# Tuning a minibinder against an EthD domain-containing protein

The starting design is a helical minibinder of 76 residues that rests its second and third helices against an EthD domain-containing protein from *Exophiala mesophila*. All structures and outcomes here are computed rather than measured, with each effect judged by comparing predicted interfaces.

Target sequence: MTANPGTIALHVLYPRDETSTFNLEYYLSTHMALAEKAWKEHGLLTYNVIEAPDPKSPYSIATFLTWEARGESGMDGVMAGFASELGKALAEDVPNFSNRTPAVVVGPVKASNSV

Starting binder sequence: NEVKEEERKEEEREEEARELSERFEELFEGLKGFLSEEMLEAFRKVFESFADKDNFIAILIFVNIMSALKAFLENR

Predicted structure:
Amino acid sequence: MTANPGTIALHVLYPRDETSTFNLEYYLSTHMALAEKAWKEHGLLTYNVIEAPDPKSPYSIATFLTWEARGESGMDGVMAGFASELGKALAEDVPNFSNRTPAVVVGPVKASNSV
Amino acid sequence: NEVKEEERKEEEREEEARELSERFEELFEGLKGFLSEEMLEAFRKVFESFADKDNFIAILIFVNIMSALKAFLENR
């Protein structure tokens, strides 16, 4: 089972430990609103944000985004989004809600299904 | 004392900046076979924008994305 028309998943995972902090209200009301504005024109399709309830989870907040696959690489939309002026502002915004650098996983969706 | 502590923190920041710049250049070189000149130039401008502001978090996010992209393109 393959993704058609081809989508890219971007997962952004914020680490949890004894010293980590995360301002979820700011993230949802400000950061993600900016992300929608910045990335819609570059192929952003959907996102979901979860707050991991288990305090032993290595990540406290996880955001799962999907994008249209664009260009020869499939990754042109994601790359253009991060290279855009608003995309740069998003990266610069991280210290306003988190004291940790997020882990990033990105790649083509290999399967999806609606059951 | 406080002066020596500030000097040590400044040295640590300078070392981090050098390490991140080296990582960027390694990834940048590895992407030359896969990306257009225009995309490579855009990546360099993004890196320089963050480096000019000493925004190490943004640089780290960006190089992680570059690393994922390079791995993806190498395995296609």
């Amino acid at each position: 089972m393959t993704a058609n028309p081809g989508t890219i998943a971007l997962h952004v995972l914020y680490p949890r430990d004894e010293t980590s902090t995360f301002n979820l209200e700011y993230y949802l009301s400000t950061h993600m609103a900016l992300a929608e504005k910045a990335w819609k024109e570059h192929g952003l399709l959907t996102y979901n944000v979860i707050e991991a309830p288990d305090p032993k989870s290595p990540y406290s907040i996880a955001t799962f985004l999907t994008w249209e696959a664009r260009g020869e690489s499939g990754m042109d939309g994601v790359m253009a989004g991060f290279a855009s002026e608003l995309g740069k502002a998003l990266a610069e915004d991280v210290p306003n809600f988190s004291n940790r650098t997020p882990a990033v996983v990105v790649g083509p969706v290999k399967a999806s299904n609606s059951v | 004392n406080e002066v020596k502590e500030e000097e040590r923190k400044e040295e640590e920041r300078e070392e981090e900046a050098r390490e991140l710049s080296e990582r960027f250049e390694e990834l940048f070189e590895g992407l030359k076979g896969f990306l257009s000149e225009e995309m490579l130039e855009a990546f360099r401008k993004v890196f320089e924008s963050f480096a000019d502001k000493d925004n190490f978090i943004a640089i780290l996010i960006f190089v992680n994305i570059m690393s994922a992209l390079k791995a993806f393109l190498e395995n296609r």

The site combines a helical surface with a neighboring strand. The binder's Leu35, Met39 and Phe43 gather around target Met79. Farther along helix 2, Val46 meets target Ala83, Phe50 lies against Lys88, Ala91 and Glu92, and Lys53 forms a salt bridge with Glu92.

On binder helix 3, Ile61 touches target Pro102, Ile65 touches Phe82, Leu69 covers Met75 and Met79, and Phe72 sits against Met75 and Pro108. The binder's terminal Arg76 hydrogen-bonds to the backbone of target Glu72 and Ser73.

Each trial is compared with the reference, meaning the best design up to that point.

## Trial 1: V3L/A68N

Carrying V3L/A68N, the design is predicted to bind more strongly than the starting one. Binder position 3, in helix 1, has no lasting target contact as either valine or leucine. On helix 3, Ala68 only grazes target Val106, whereas Asn68 rests against it and hydrogen-bonds to the backbone of Val104. Binder Ile65 also gains contact with Val104.

An amide suits an exposed strand edge, where backbone groups are available for hydrogen bonding. That makes Asn68 the likelier contributor, although it is not tested alone. Both substitutions enter the reference.

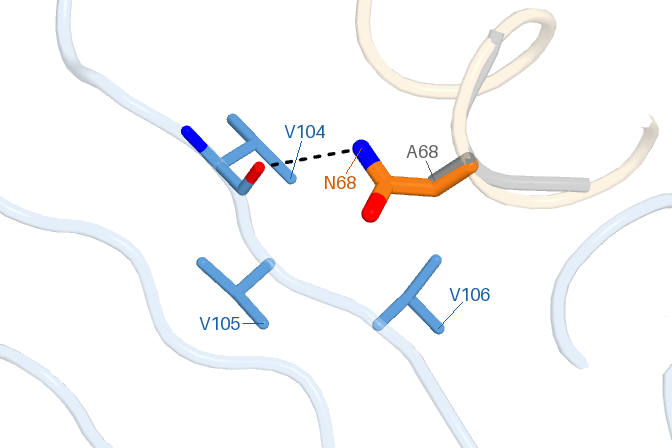
A68N beside target Val104, Val105 and Val106, with the old side chain in gray, the new one in orange and target residues in blue. Dashes in these pictures mark polar contacts in a single prediction; the description keeps to bonds found in a majority of the models.

## Trial 2: I61F/F72L

I61F/F72L is predicted to be unfavorable for binding. Binder Phe61 keeps isoleucine's contact with target Pro102 and adds Val12, Phe82 and Val104. Binder Leu72 meets the same Met75 and Pro108 as the phenylalanine it replaces.

Touching more residues evidently does not guarantee a better fit. The new ring may crowd its surroundings, or leucine may cover its patch less fully, but the contacts do not settle this. The reference is unchanged.

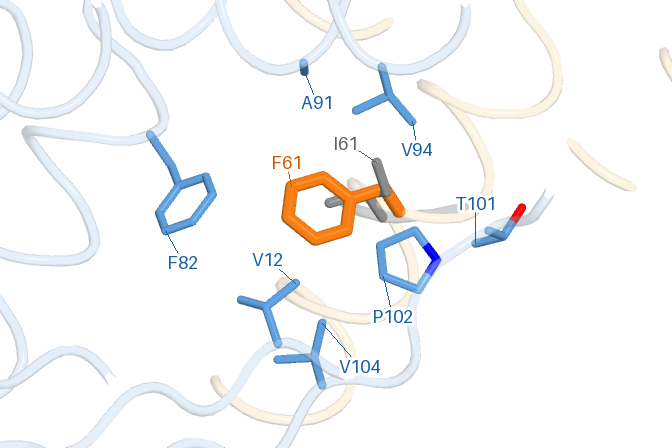
I61F among target residues including Val12, Phe82, Pro102 and Val104.

## Trial 3: I65F

In the I65F variant, the modelled interaction with the target is greatly strengthened. Binder Ile65, in the middle of helix 3, touches target Phe82 and Val104. Phe65 instead spans Val78, Met79, Phe82 and Val106. Nearby, binder Ile61 gains contact with target Ala91, Phe62 with Phe82, and Asn68 with Val105.

The flat, nonpolar ring appears to fill a hydrophobic hollow between the target's helix and strand. Because this substitution comes alone, the gain can be assigned to it. Phe65 joins the reference.

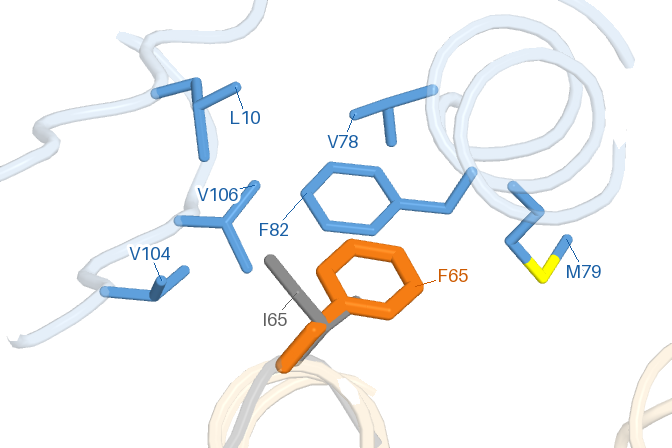
I65F with target Leu10, Val78, Met79, Phe82, Val104 and Val106.

## Trial 4: A42I/N64Y

In a word, the prediction for A42I/N64Y is worse. Binder position 42, on helix 2, only brushes target Ala83 with either side chain. Binder Asn64 lightly touches target Pro102 and Val104, while Tyr64 lies against Ala103 and Val104. Meanwhile, binder Met39 loses its contact with target Met79.

The added bulk may shift the binder enough to loosen helix 2, though either substitution could be responsible. Neither is kept.

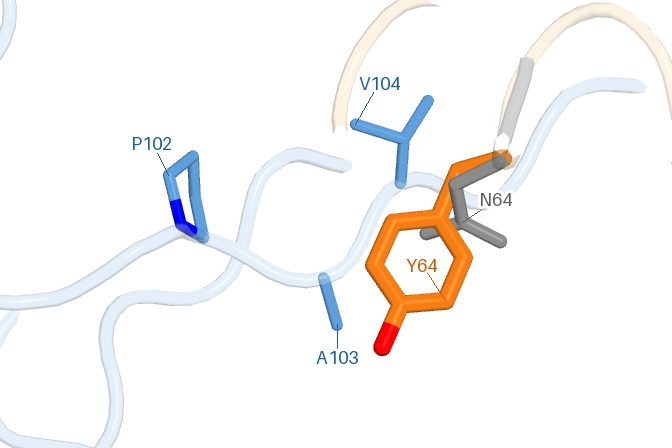
N64Y next to target Pro102, Ala103 and Val104.

## Trial 5: N68Y/R76Y

The N68Y/R76Y change is computed to be roughly neutral for binding. In the reference, binder Asn68 hydrogen-bonds to the backbone of target Val104 and Val106. Tyr68 gives up those bonds and lies against Val104 and Val105. At the binder's end, Tyr76 retains arginine's bond to the target Glu72 backbone and its contact with Ser73, and also leans on Glu72.

Aromatic packing may make up for the lost hydrogen bonds, so asparagine is not necessarily the only workable choice at 68. The reference stays.

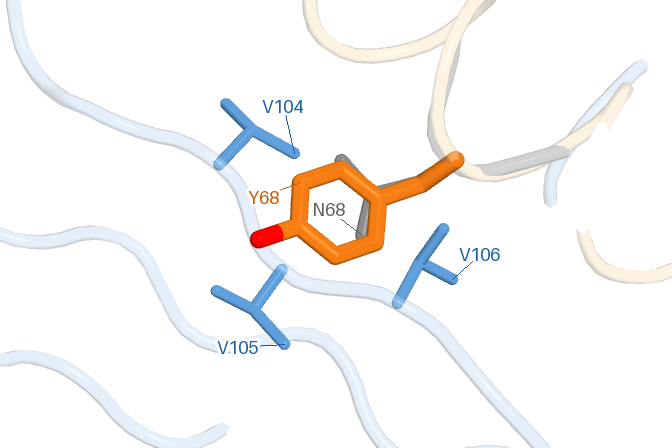
N68Y along target Val104, Val105 and Val106.

## Trial 6: N64T/F65W

For N64T/F65W, the predicted verdict is a large loss. Binder Thr64 makes only glancing contact with target Val104. Binder Trp65 reaches the same Val78, Met79, Phe82 and Val106 as phenylalanine, but binder Ile61 loses target Ala91.

The larger indole may hold the helix slightly out of place, and threonine is less comfortable in a helix than most residues. This trial cannot separate those possibilities, and the pair is discarded.

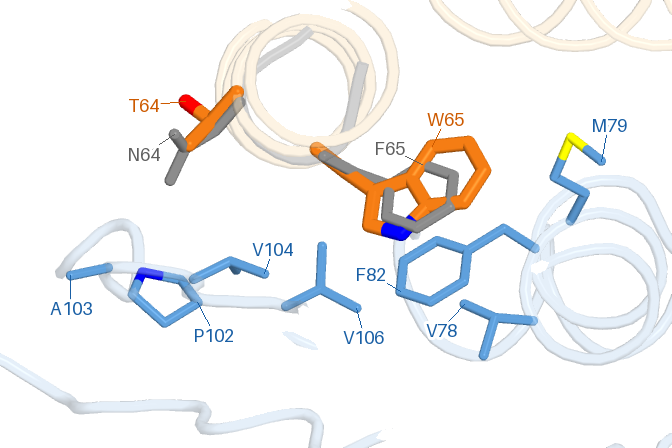
F65W and N64T with target Val78, Met79, Phe82, Pro102, Ala103, Val104 and Val106.

## Trial 7: A42G/F65G

With A42G/F65G, the design is expected to bind far more weakly than the reference. The prediction cannot place this variant reliably, so its contacts are unknown.

Binder Gly65 has no side chain to fill the space among target Val78, Met79, Phe82 and Val106. Binder Ala42 has little target contact to lose, but glycine at either position could destabilize a helix. The reference keeps Ala42 and Phe65.

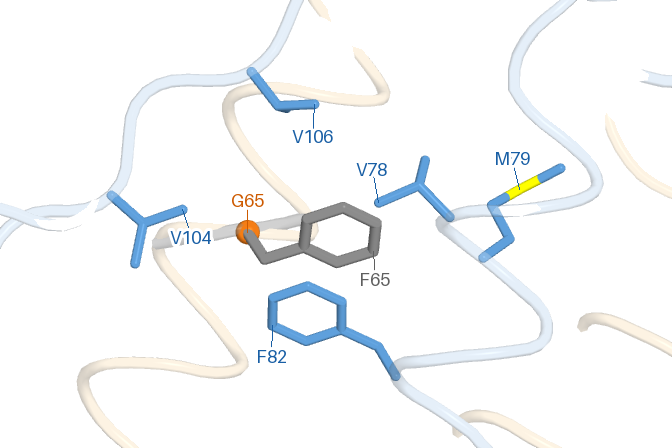
F65G laid onto the reference pose, with target Val78, Met79, Phe82, Val104 and Val106.

## Trial 8: F65Y/R76K

F65Y/R76K is predicted to be strongly unfavorable for binding. Again, no dependable bound arrangement emerges.

Tyrosine at binder position 65 would bring a hydroxyl into nonpolar surroundings, where burying it without a partner is costly. Lysine at 76 keeps the positive charge but might not reproduce arginine's bond to the target Glu72 backbone. The hydroxyl is a plausible cause, though it is not isolated. Both substitutions are dropped.

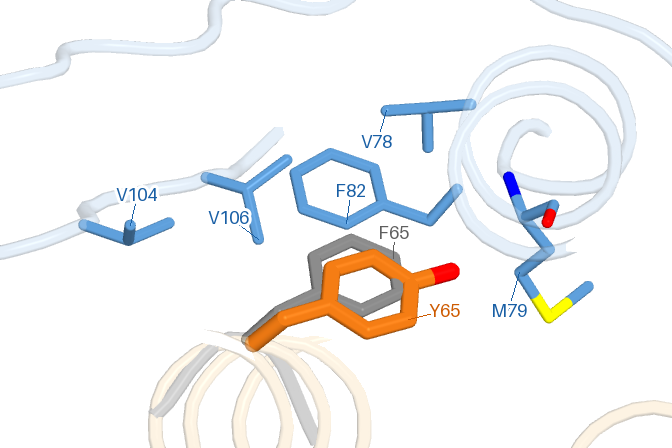
F65Y superimposed on the reference pose, near target Val78, Met79, Phe82, Val104 and Val106.

## Trial 9: N55H/L69N

In the N55H/L69N variant, the predicted interaction is severely weakened. Its position on the target is too uncertain to yield contacts.

In the reference, binder Asn55 sits in a loop and only skims target Glu92, while Leu69 covers target Met75 and Met79. A polar amide is a poor match for those methionines, which makes L69N the more likely culprit. The reference stands.

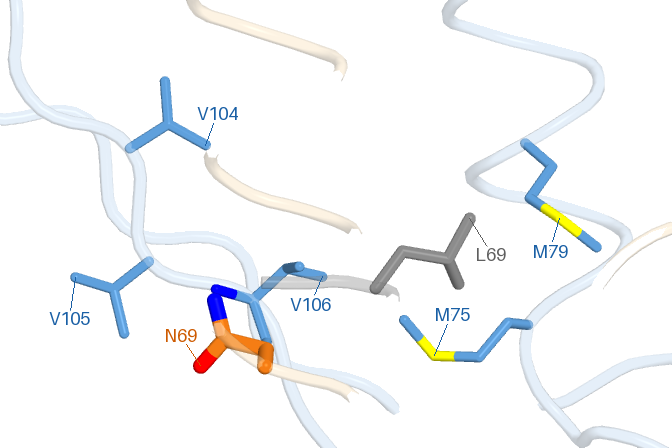
L69N placed in the reference pose, with target Met75, Met79 and Val104 through Val106.

## Trial 10: F62E/L73H

Summed up briefly, the computed outcome for F62E/L73H is much worse. This variant also lacks a trustworthy pose.

Binder Phe62 ordinarily rests against target Phe82, whereas binder Leu73 by now has only slight contact with target Ser73. Glutamate at 62 would replace aromatic packing with a partly buried charge and might also disturb the binder's own core. A contribution from histidine cannot be excluded, and neither substitution is retained.

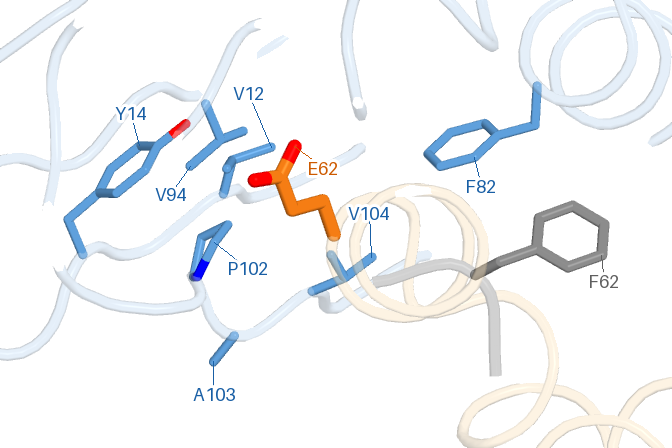
F62E overlaid on the reference pose, with target residues including Val12, Tyr14, Phe82 and Val94.

## Trial 11: F65W

The F65W change hurts predicted binding. Binder Trp65 keeps target Val78, Met79 and Phe82 but trades Val106 for Val104. Binder Asn68 loses both its contact with target Val105 and its hydrogen bond to the Val106 backbone.

Tryptophan seems too bulky to fit without disturbing its neighbor's hold on the strand. The loss is smaller than in trial 6, suggesting that N64T adds a cost of its own there. Phe65 remains.

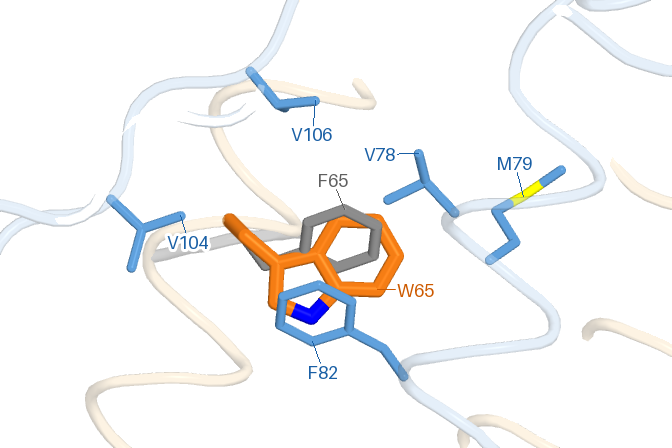
F65W among target Val78, Met79, Phe82, Val104 and Val106.

## Trial 12: F65L

The modelled verdict on F65L is a loss. Binder Leu65 still touches target Phe82 and Val106 but no longer reaches Val78 or Met79. Binder Phe62 also loses target Phe82.

Like the original isoleucine, leucine is nonpolar but apparently too small to span the hollow. Together with tryptophan, it suggests that size and shape matter here as well as hydrophobicity. The reference is unchanged.

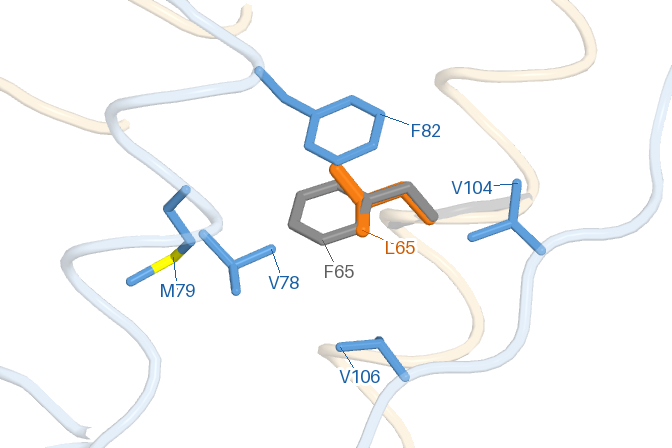
F65L with target Val78, Met79, Phe82, Val104 and Val106.

## Trial 13: K4N

Carrying K4N, the design is predicted to bind about as well as the reference. Binder position 4 lies in helix 1, and neither lysine nor asparagine makes sustained contact with the target. Exchanging polar residues so far from the site would be expected to matter little. Lys4 stays.

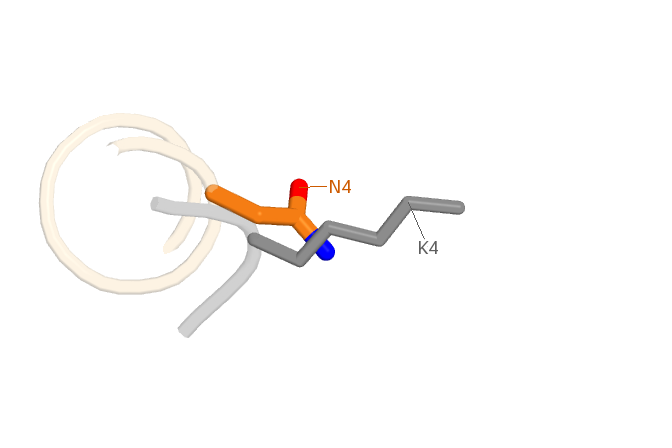
K4N, with no target residue close enough to be drawn.

## Trial 14: N64E/L73F

N64E/L73F is predicted to be favorable for binding. Where binder Asn64 only grazes the target, Glu64 lies against Ala103 and Val104 and hydrogen-bonds to the Val104 backbone. Binder Phe73 makes fuller contact with target Ser73 than leucine does. Binder Phe43 gains target Ala83, while Arg76 leaves Ser73 and now forms a salt bridge with Glu72.

Glutamate's longer side chain can reach the strand and accept a backbone hydrogen bond, and the ring at 73 may seat the end of the helix more firmly. Their separate contributions are unknown. Both enter the reference.

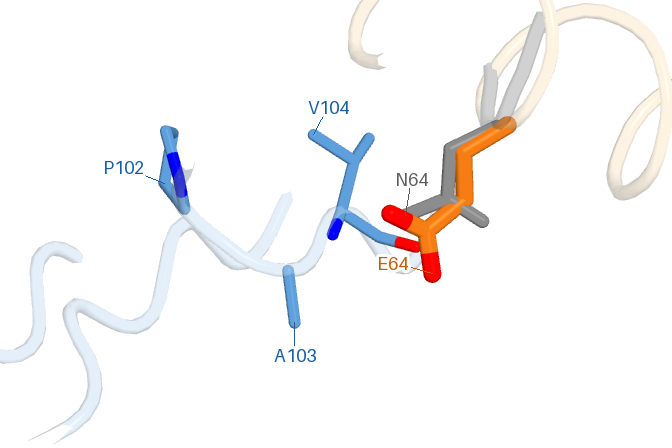
N64E beside target Pro102, Ala103 and Val104.

## Trial 15: F50Y/I61V

In the F50Y/I61V variant, the modelled interaction is essentially preserved. Binder Tyr50 keeps phenylalanine's contacts with target Lys88, Ala91 and Glu92. The shorter binder Val61 retains target Pro102 but loses Ala91.

Position 50 faces partly charged surroundings, where a hydroxyl can probably stay exposed to water. With no clear gain, the reference stays.

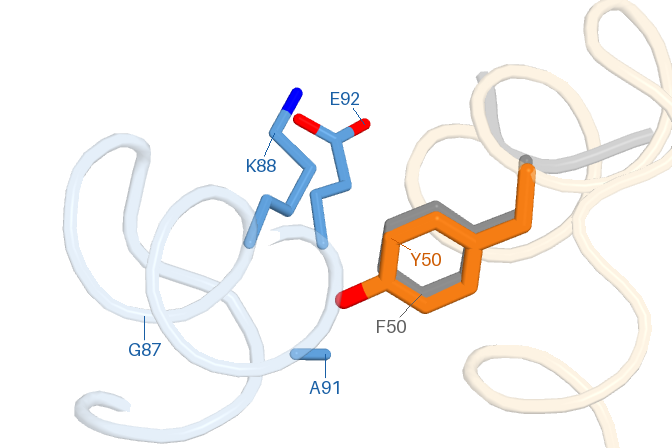
F50Y near target Gly87, Lys88, Ala91 and Glu92.

## Trial 16: E64P/R76Y

The one-word prediction for E64P/R76Y is worse. Binder Pro64 loses glutamate's packing and hydrogen bond at the target strand, and Tyr76 loses arginine's salt bridge with target Glu72. Neither new residue holds a stable contact. Binder Asn68 also loses target Val105 and its bond to Val106, although Phe73 gains Met75 and Met79.

Proline may distort helix 3 and pull it from the strand. R76Y is tolerated in trial 5, but with a different partner and reference, so it cannot be cleared here. The pair is not kept.

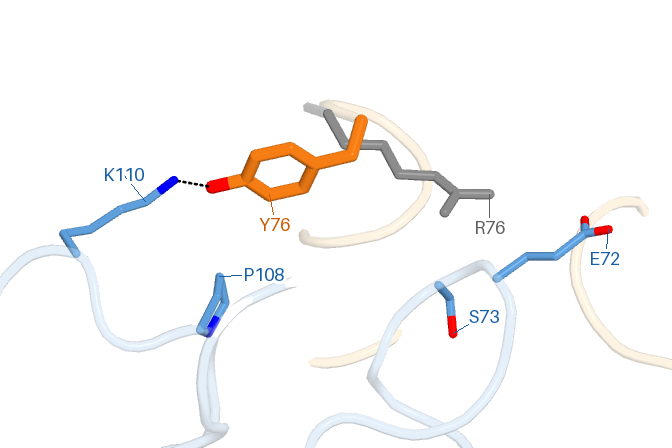
R76Y with target Glu72, Ser73, Pro108 and Lys110.

## Trial 17: M39R/F50Y

The M39R/F50Y change is about neutral for predicted binding. Binder Arg39 keeps methionine's contact with target Met79 and adds Ala80, perhaps using its long aliphatic stem while leaving the charge exposed. Binder Tyr50 holds target Lys88 and Glu92, but both it and binder Ile61 lose Ala91. The reference is unchanged.

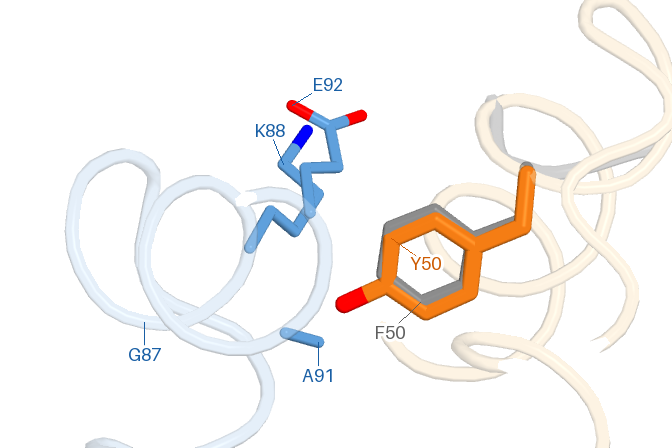
F50Y alongside target Gly87, Lys88, Ala91 and Glu92.

## Trial 18: E2N/F50Y

For E2N/F50Y, the computed verdict is neutral. Binder position 2 has no persistent target contact with either side chain. Tyr50 again touches target Lys88 and Glu92, while it and Ile61 lose Ala91.

With the other substitution away from the interface, this is the clearest sign that tyrosine is tolerated at 50 without offering an advantage. Neither is adopted.

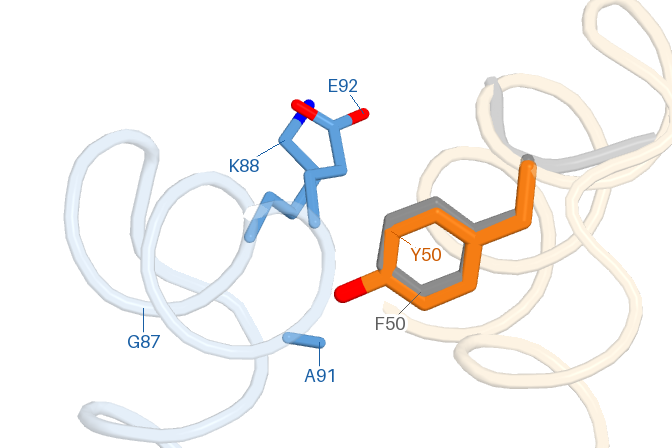
F50Y and neighboring target residues Gly87, Lys88, Ala91 and Glu92.

## Trial 19: F50Y/L60V

With F50Y/L60V, the design is expected to bind much like the reference. Binder Val60, on helix 3, rests against target Thr101, which leucine only brushes in the reference. Tyr50 keeps target Lys88 and Glu92, and once more it and Ile61 lose Ala91. These small shifts at the rim appear to cancel or to matter little. The reference stays.

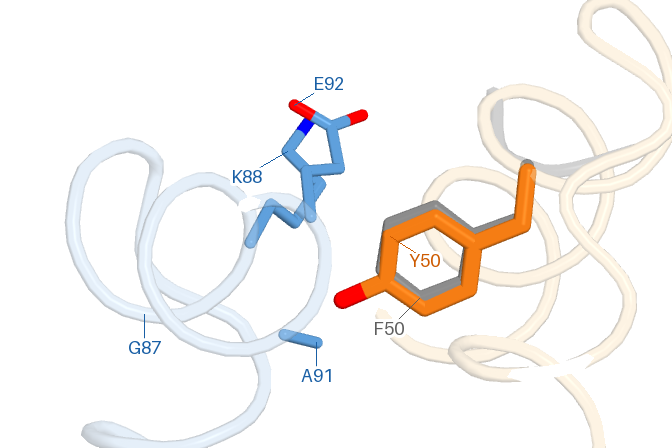
F50Y with target Gly87, Lys88, Ala91 and Glu92.

## The final design

The best design is the one from trial 14, which carries V3L/N64E/I65F/A68N/L73F. It is predicted to bind far better than the starting design, and its interface is modelled with confidence.

Final binder sequence: NELKEEERKEEEREEEARELSERFEELFEGLKGFLSEEMLEAFRKVFESFADKDNFIAILIFVEFMSNLKAFFENR

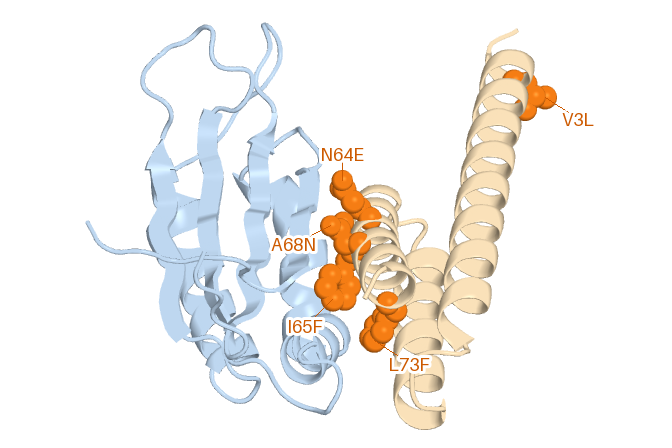
The final complex, with the target in pale blue, the binder in pale orange and side chains that differ from the start as orange spheres.

## What this target wants from a binder

The predictions favor a nonpolar center on binder helix 3. The strongest evidence is for phenylalanine at 65, spanning target Val78, Met79, Phe82 and Val106, where isoleucine, leucine and tryptophan all do worse. Around it, binder Phe62 meets target Phe82, Leu69 covers Met75 and Met79, and Phe72 meets Met75 and Pro108. Paired substitutions support keeping these residues, with less certainty.

Along the target strand from Ala103 to Val106, the favored design uses polar side chains that reach the backbone, namely binder Glu64 and Asn68. Binder Phe73 rests on target Ser73, while Lys53 and Arg76 pair with target Glu92 and Glu72 at opposite ends of the site. The individual worth of these contacts is not established.

Helix 2 supplies further packing around target Met79, Ala83 and Lys88 and appears more tolerant, accepting arginine at 39 and tyrosine at 50. Helix 1 offers little to tune. The predictions argue against polar or charged groups in the hydrophobic center, a side chain too large or too small at 65, and glycine or proline within the contacting helices.